The surface this nanobody covers is a helix and the strands and loops beside it, on protein MGF 100-1R of African swine fever virus. No affinities have been measured here: the structures are computed, and every outcome is a prediction.

The target sequence: MVRLFHNPIKCLFYRGSRKTREKKLRKSLKKLNFYHPPGDCCQIYRLLENVPGGTYFITENMTNELIMIVKDSVDKKIKSVKLNFYGSYIKIHQHYYINIYMYLMRYTQIYKYPLICFNKYSYCNS

The starting nanobody: QVQLVETGGGSVQAGDSLTLSCAASERNVRIVFIGWYRQVPGKEREPVAALQTSSGEANYADSVEGRFTISRDNAKNTMYLRMSSLKPEDTAVYYCAALTGERYGLLLSYWGQGTQVTVSS

Predicted structure:
Amino acid sequence: MVRLFHNPIKCLFYRGSRKTREKKLRKSLKKLNFYHPPGDCCQIYRLLENVPGGTYFITENMTNELIMIVKDSVDKKIKSVKLNFYGSYIKIHQHYYINIYMYLMRYTQIYKYPLICFNKYSYCNS
Amino acid sequence: QVQLVETGGGSVQAGDSLTLSCAASERNVRIVFIGWYRQVPGKEREPVAALQTSSGEANYADSVEGRFTISRDNAKNTMYLRMSSLKPEDTAVYYCAALTGERYGLLLSYWGQGTQVTVSS
Repeated sequence: MVRLFHNPIKCLFYRGSRKTREKKLRKSLKKLNFYHPPGDCCQIYRLLENVPGGTYFITENMTNELIMIVKDSVDKKIKSVKLNFYGSYIKIHQHYYINIYMYLMRYTQIYKYPLICFNKYSYCNS
Repeated sequence: QVQLVETGGGSVQAGDSLTLSCAASERNVRIVFIGWYRQVPGKEREPVAALQTSSGEANYADSVEGRFTISRDNAKNTMYLRMSSLKPEDTAVYYCAALTGERYGLLLSYWGQGTQVTVSS
């Protein structure tokens, strides 16, 4: 439902409500215990060399876009997805999720391996 | 492992209410998040409602906000989806799902078999 209507009251309320919800959702993701700011630790590959497959976390890229990082449990490669927002939804590729845990549910259903929450402080100090 | 069993589906008229139930078979597994999805034939499953078990925080799809309520009875290890003001577009197979085990490092999802909800105009 993106689009701009020419009704000023409805259009303004709709845009403000959607943008306000997106801002709130972004803020809530940054409060998760698996959110790690980009400047806190060693580079991603160094952090993830010794973690188990299925380890995941959220961070920001250089343009302040939220991304989710997963070490693939099958090939052990580092994978990432961009977390886009539309109102109260997280959009990943062409799919919409009402919170990040519903994406994690979908992820484990598709890829058939468990996920492991990353605690960067345990790995950054080694 | 964990089995999830949905009940409460059926056929109703537009404007009616239904409550879906989802019972978890295993009481010793830590459930972190509970969700309801729905699926129309030929389409992907879409999220409907989610509940974080520790905080009680709930989230809803825009299309059901204000009409559906997700809740949990901890004593019975059962999750509910109360659906009111049902519309024909709510017709779908409804699946419950649970995300388990976060405290000890492993997250896995478990899914129910689904229950049909049909809303006639």

We number sequentially along each chain, without an antibody numbering scheme, and every change is in the binder. At the start, the target's helix presents Met102 to the binder's framework and CDR2, and Tyr101 and Met105 to CDR1 and CDR3. CDR3 also runs along the target's strand at Leu115.

We begin with Phe33→Trp + Ser109→Asn, a large predicted loss. In CDR1, Phe33 rests against the target's Asn99, Tyr101 and Met105. In CDR3, Ser109 hydrogen-bonds to the target's Thr108 and the backbone of Met105. Both replacements are bulkier and may crowd the helix, but the variant cannot be placed reliably, and we cannot separate their effects.

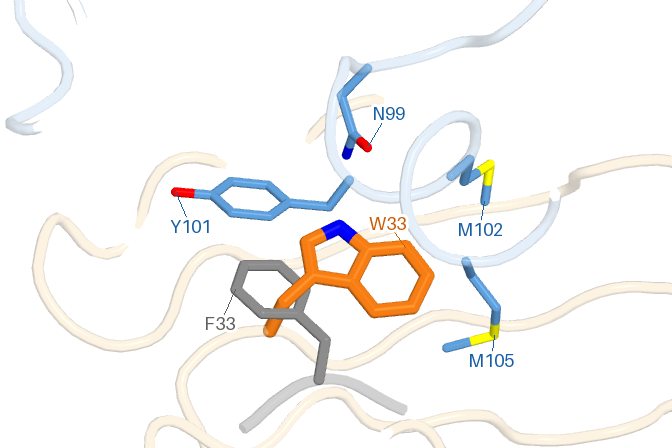
Phe33→Trp near the target's Asn99, Tyr101, Met102 and Met105, with the old side chain gray, the new one orange and target residues blue. The close-ups each come from a single predicted structure, whose polar contacts are dashed; the discussion ignores those that don't recur across predictions.

Next, Asn59→Met + Glu102→Leu is strongly disfavored by the calculation. Asn59, in CDR2, touches the target's Ile98 and hydrogen-bonds to its Asn99, while Glu102, in CDR3, has no lasting contact. No trustworthy complex emerges. Methionine lacks the amide that makes that bond, a plausible cost, though either change could be responsible.

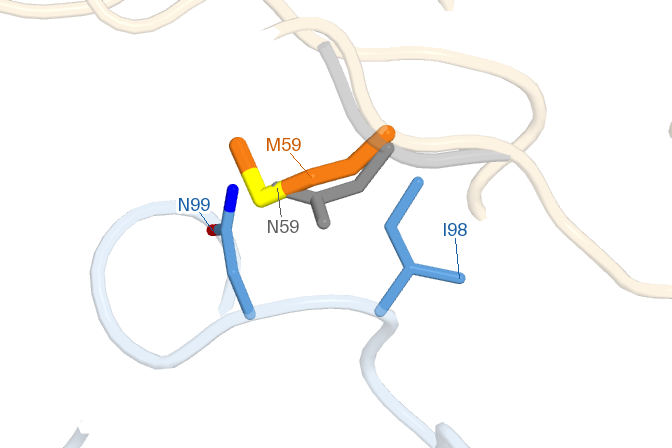
Asn59→Met, laid onto the earlier pose, beside the target's Ile98 and Asn99.

Leu99→Ile + Ser109→Tyr gives a much poorer predicted binder. Leu99, in CDR3, lies against the target's Tyr101 and Met105. Isoleucine moves the branch nearer the backbone, while tyrosine puts a ring where serine's small hydroxyl meets the helix. Either might spoil the fit, and the binding mode becomes uncertain.

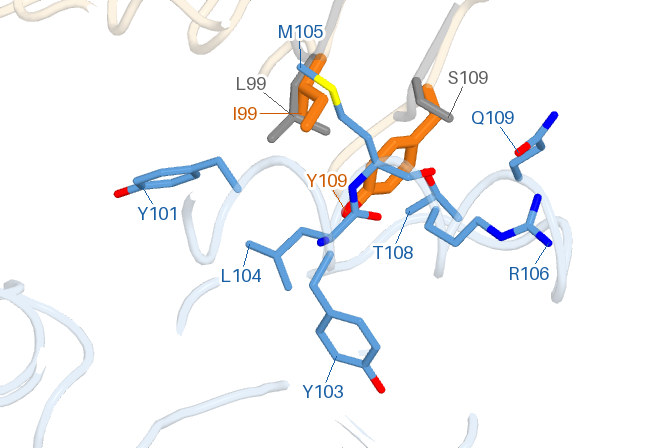
Leu99→Ile + Ser109→Tyr, laid onto the earlier pose, along the target's helix from Tyr101 to Gln109.

Leu99→Phe, on its own, brings a large predicted loss. The model no longer settles on an arrangement. Phenylalanine is hydrophobic too, so the likely problem is shape: a rigid ring may not fit where leucine meets the target's Tyr101 and Met105.

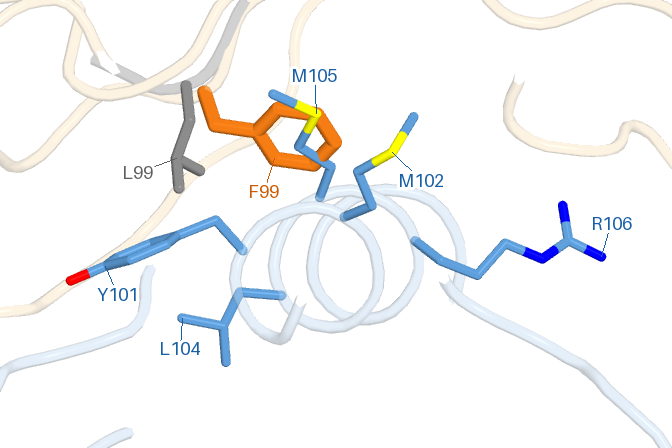
Leu99→Phe, laid onto the earlier pose, near the target's Tyr101, Leu104 and Met105.

The calculation heavily disfavors Gly35→Ala + Ser109→Val, and offers no dependable complex. Gly35, in CDR1, only grazes the target's Met102 and Met105, and there may be little room for a methyl group. Valine, meanwhile, has no hydroxyl to keep serine's side-chain hydrogen bonds. Either or both could matter.

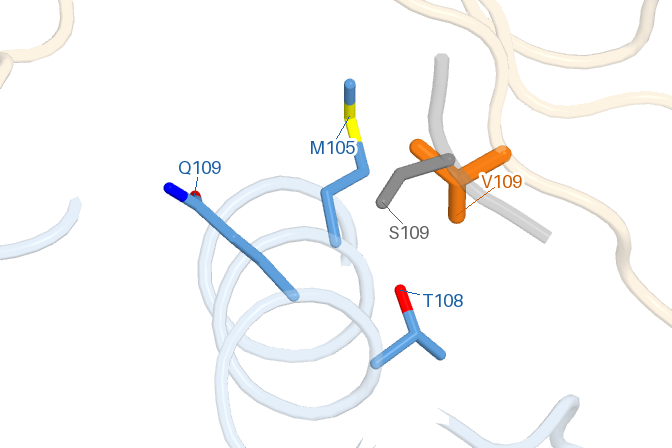
Ser109→Val beside the target's Met105, Thr108 and Gln109.

Ile34→Val is a predicted gain. In CDR1, isoleucine has no persistent target contact, and valine just brushes the target's Met105. Elsewhere, the binder's Pro47 loses contact with the target's Met102. These contacts hardly explain the gain; perhaps the smaller side chain lets CDR1 settle differently. We carry Val34 forward in the running best.

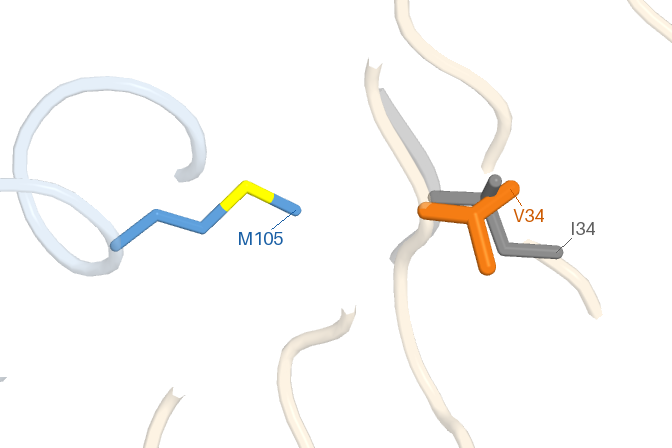
Ile34→Val with the target's Met105.

Glu57→Asp leaves predicted binding about the same. Neither acid holds on to the target from this CDR2 position, so shortening it probably matters little. Glu57 stays.

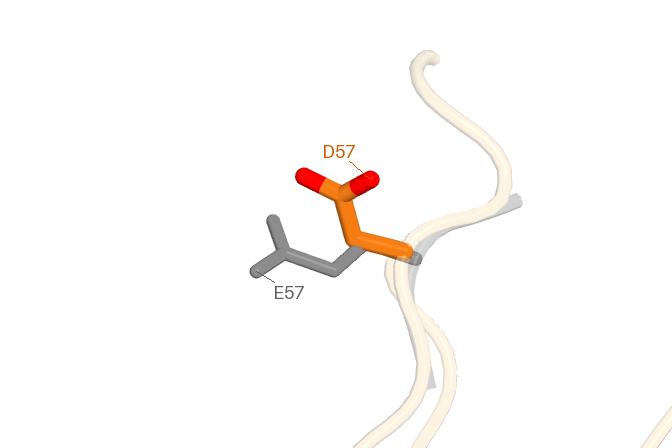
Glu57→Asp, with no target residue close enough to be drawn.

With Phe33→Asn, we get a better predicted binder. Asparagine keeps the contacts with the target's Tyr101 and Met105, and hydrogen-bonds to its Asn99, which the ring only touched. The binder's Val32 and Gln52 now reach the target's Tyr101, and its Asn59 fits against the target's Asn99. A smaller, polar side chain seems to let the neighbors close in. Asn33 joins Val34 in the running best.

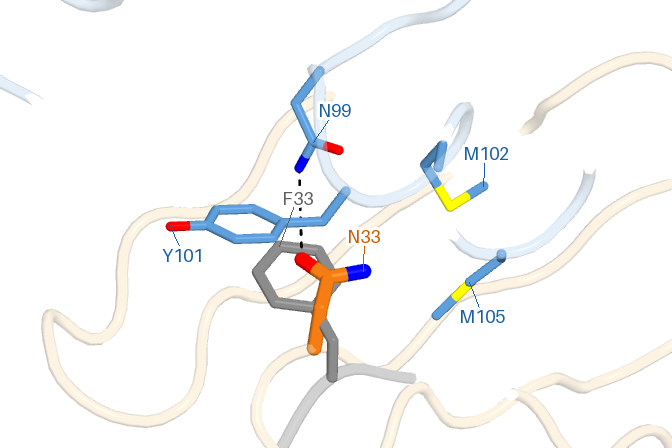
Phe33→Asn among the target's Asn99, Tyr101, Met102 and Met105.

Arg30→Asn makes no real difference to the prediction. This CDR1 position has no sustained target contact, with or without its positive charge, and Arg30 remains.

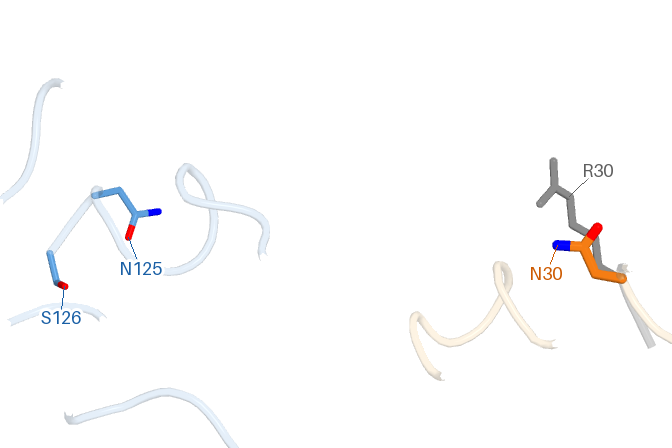
Arg30→Asn with the target's Asn125 and Ser126.

Leu99→Tyr is strongly disfavored by the calculation. In the running best, leucine nestles among the target's Tyr101, Leu104 and Met105; with tyrosine, the nanobody has no well-defined position. As with phenylalanine, we can infer that an aromatic ring fits this hydrophobic spot badly.

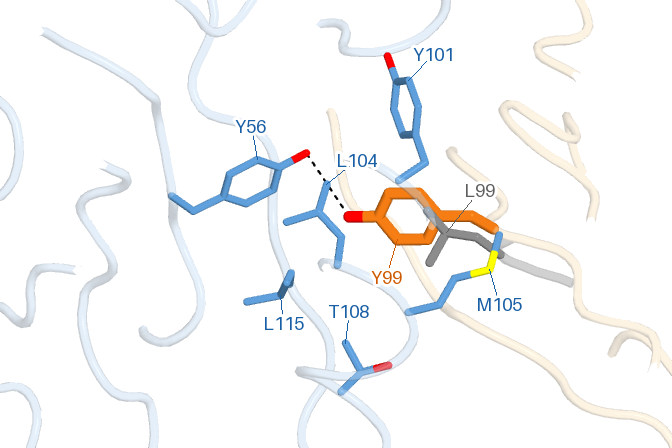
Leu99→Tyr near the target's Tyr101, Leu104, Met105 and Leu115.

For Ser109→Asp, the predicted loss is large. Aspartate still touches the target's Met105, but the hydrogen bonds to that residue's backbone and to Thr108 disappear. A carboxylate cannot donate a hydrogen bond as a hydroxyl can, and is costly to bury. The binder's Tyr37 also loses its bond to the target's Met102 backbone, and new contacts elsewhere, including one from the binder's Glu57 to the target's Ser28, apparently do not compensate.

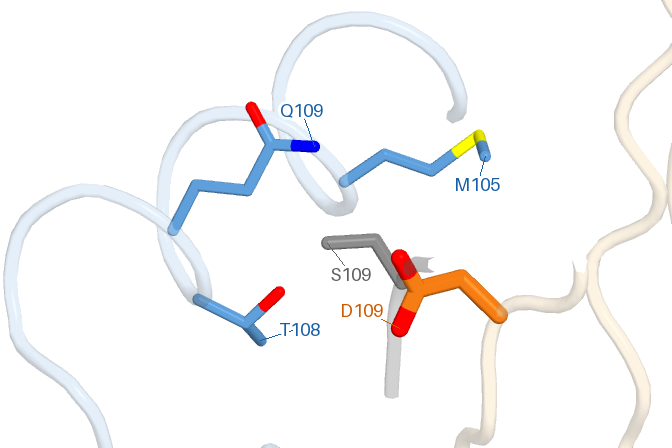
Ser109→Asp beside the target's Met105, Thr108 and Gln109.

Predicted binding is essentially unchanged by Arg103→Ser. Neither side chain engages the target consistently from this part of CDR3. The binder's Asn59 loses some packing against the target's Asn99, with no evident cost. We keep Arg103.

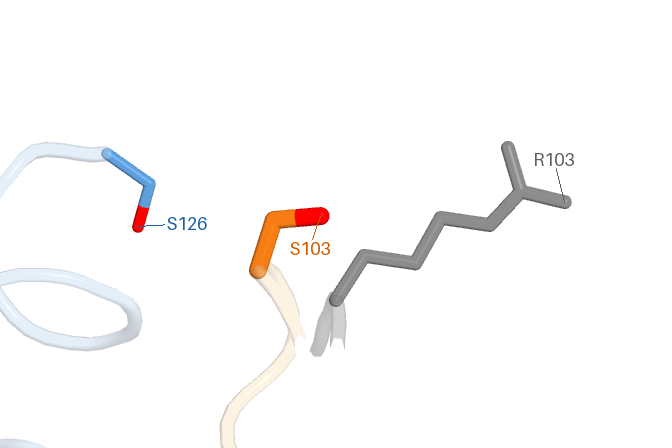
Arg103→Ser with the target's Ser126.

Val32→Asp + Leu106→Ala is favored by the calculation. In CDR1, Val32 touches the target's Tyr101, whereas aspartate has no regular partner. In CDR3, Leu106 leans on the target's Pro114 and Ile116, whereas alanine only skims them and Leu115. The binder's Asn33 also loses its hydrogen bond to the target's Asn99 and its contact with Met105. The contacts do not explain this gain, and neither change can take the credit alone. Both enter the running best.

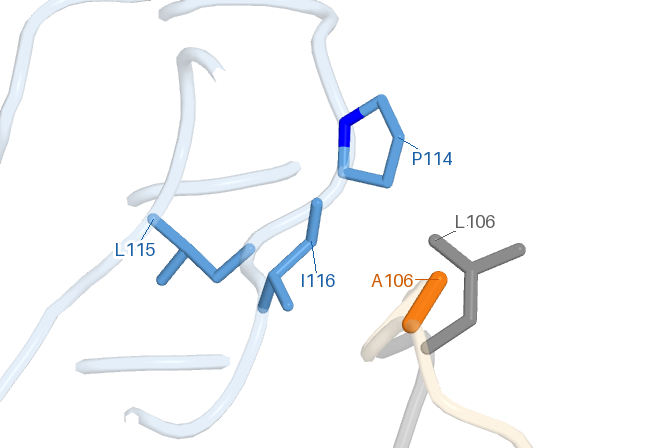
Leu106→Ala beside the target's Pro114, Leu115 and Ile116.

Asn59→Val + Gly105→Asp yields a far poorer predicted binder. Valine keeps the contact with the target's Ile98 but loses the hydrogen bond to Asn99. In CDR3, Gly105 lightly touches the target's Leu115 and Ile116; aspartate grazes only Leu115, bringing charge near a hydrophobic strand. The binder's Gln52 also leaves the target's Tyr101. Either change could underlie the loss.

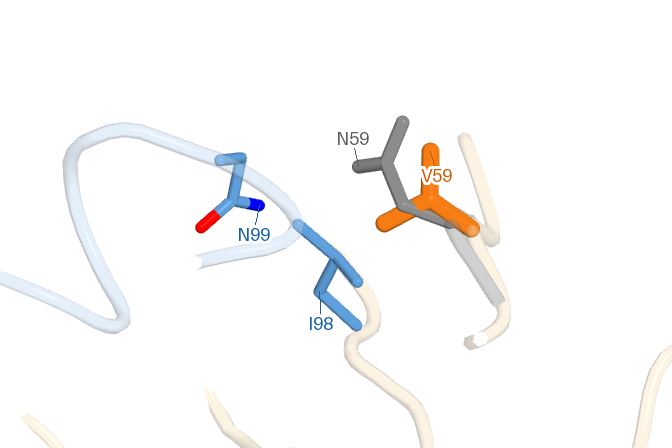
Asn59→Val beside the target's Ile98 and Asn99.

Leu108→Asn + Ser109→Tyr produces a large predicted loss, with no credible placement on the target. In CDR3, Leu108 covers the target's Pro114, a nonpolar surface that an amide probably suits less well. Tyrosine again replaces the serine bonded to the helix, so the blame cannot be divided.

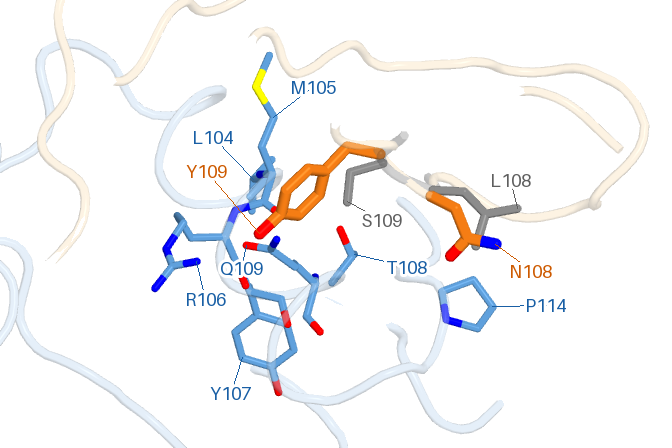
Leu108→Asn + Ser109→Tyr, laid onto the earlier pose, near the target's Met105, Thr108, Gln109 and Pro114.

Asn59→Asp + Ser109→Asp is heavily disfavored by the calculation, and the complex is left unresolved. Both side chains give up the ability to donate hydrogen bonds, one beside the target's Asn99, the other beside its Met105 and Thr108. Ser109→Asp was costly alone, so this says little about position 59.

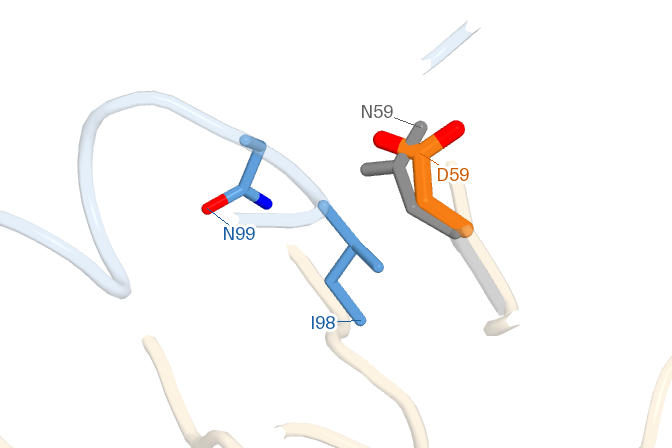
Asn59→Asp, laid onto the earlier pose, beside the target's Ile98 and Asn99.

The best design overall carries Val32→Asp + Phe33→Asn + Ile34→Val + Leu106→Ala. It is a far better predicted binder than the start, with a confidently modelled interface.

Its sequence: QVQLVETGGGSVQAGDSLTLSCAASERNVRIDNVGWYRQVPGKEREPVAALQTSSGEANYADSVEGRFTISRDNAKNTMYLRMSSLKPEDTAVYYCAALTGERYGALLSYWGQGTQVTVSS

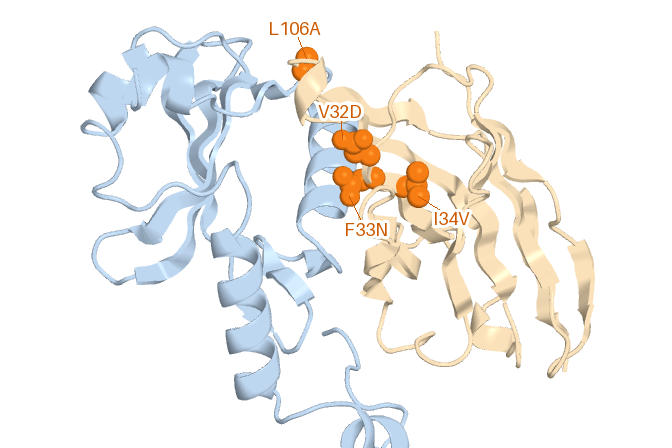
The final complex, with the target pale blue, the binder pale orange and side chains that differ from the start as orange spheres.

So what does this target want? Along its helix, the predictions favor leucine at binder position 99, against Tyr101, Leu104 and Met105, and a small hydrogen-bond donor, serine, at binder position 109. At binder position 33, they prefer asparagine to phenylalanine, although its hydrogen bond appears dispensable. They also favor valine at 34, and Asp32 with Ala106 as a pair, for less clear reasons.

Around that core, the modelled binder uses Tyr37 against the target's Met102, Trp111 against Met105, Leu107 paired backbone to backbone with Leu115, and Leu108 against Pro114. Its Asp62 and Glu65 form salt bridges with the target's Arg15. None of these was varied alone.

The predictions argue against aromatic rings at binder position 99 and aspartate at 109; every design that replaces Ser109 fares much worse. They also suggest keeping the binder's Asn59 and its bond to the target's Asn99, though it was only ever changed alongside another residue. The changes tried at binder positions 30, 57 and 103, which make no lasting contact, leave predicted binding about where it was.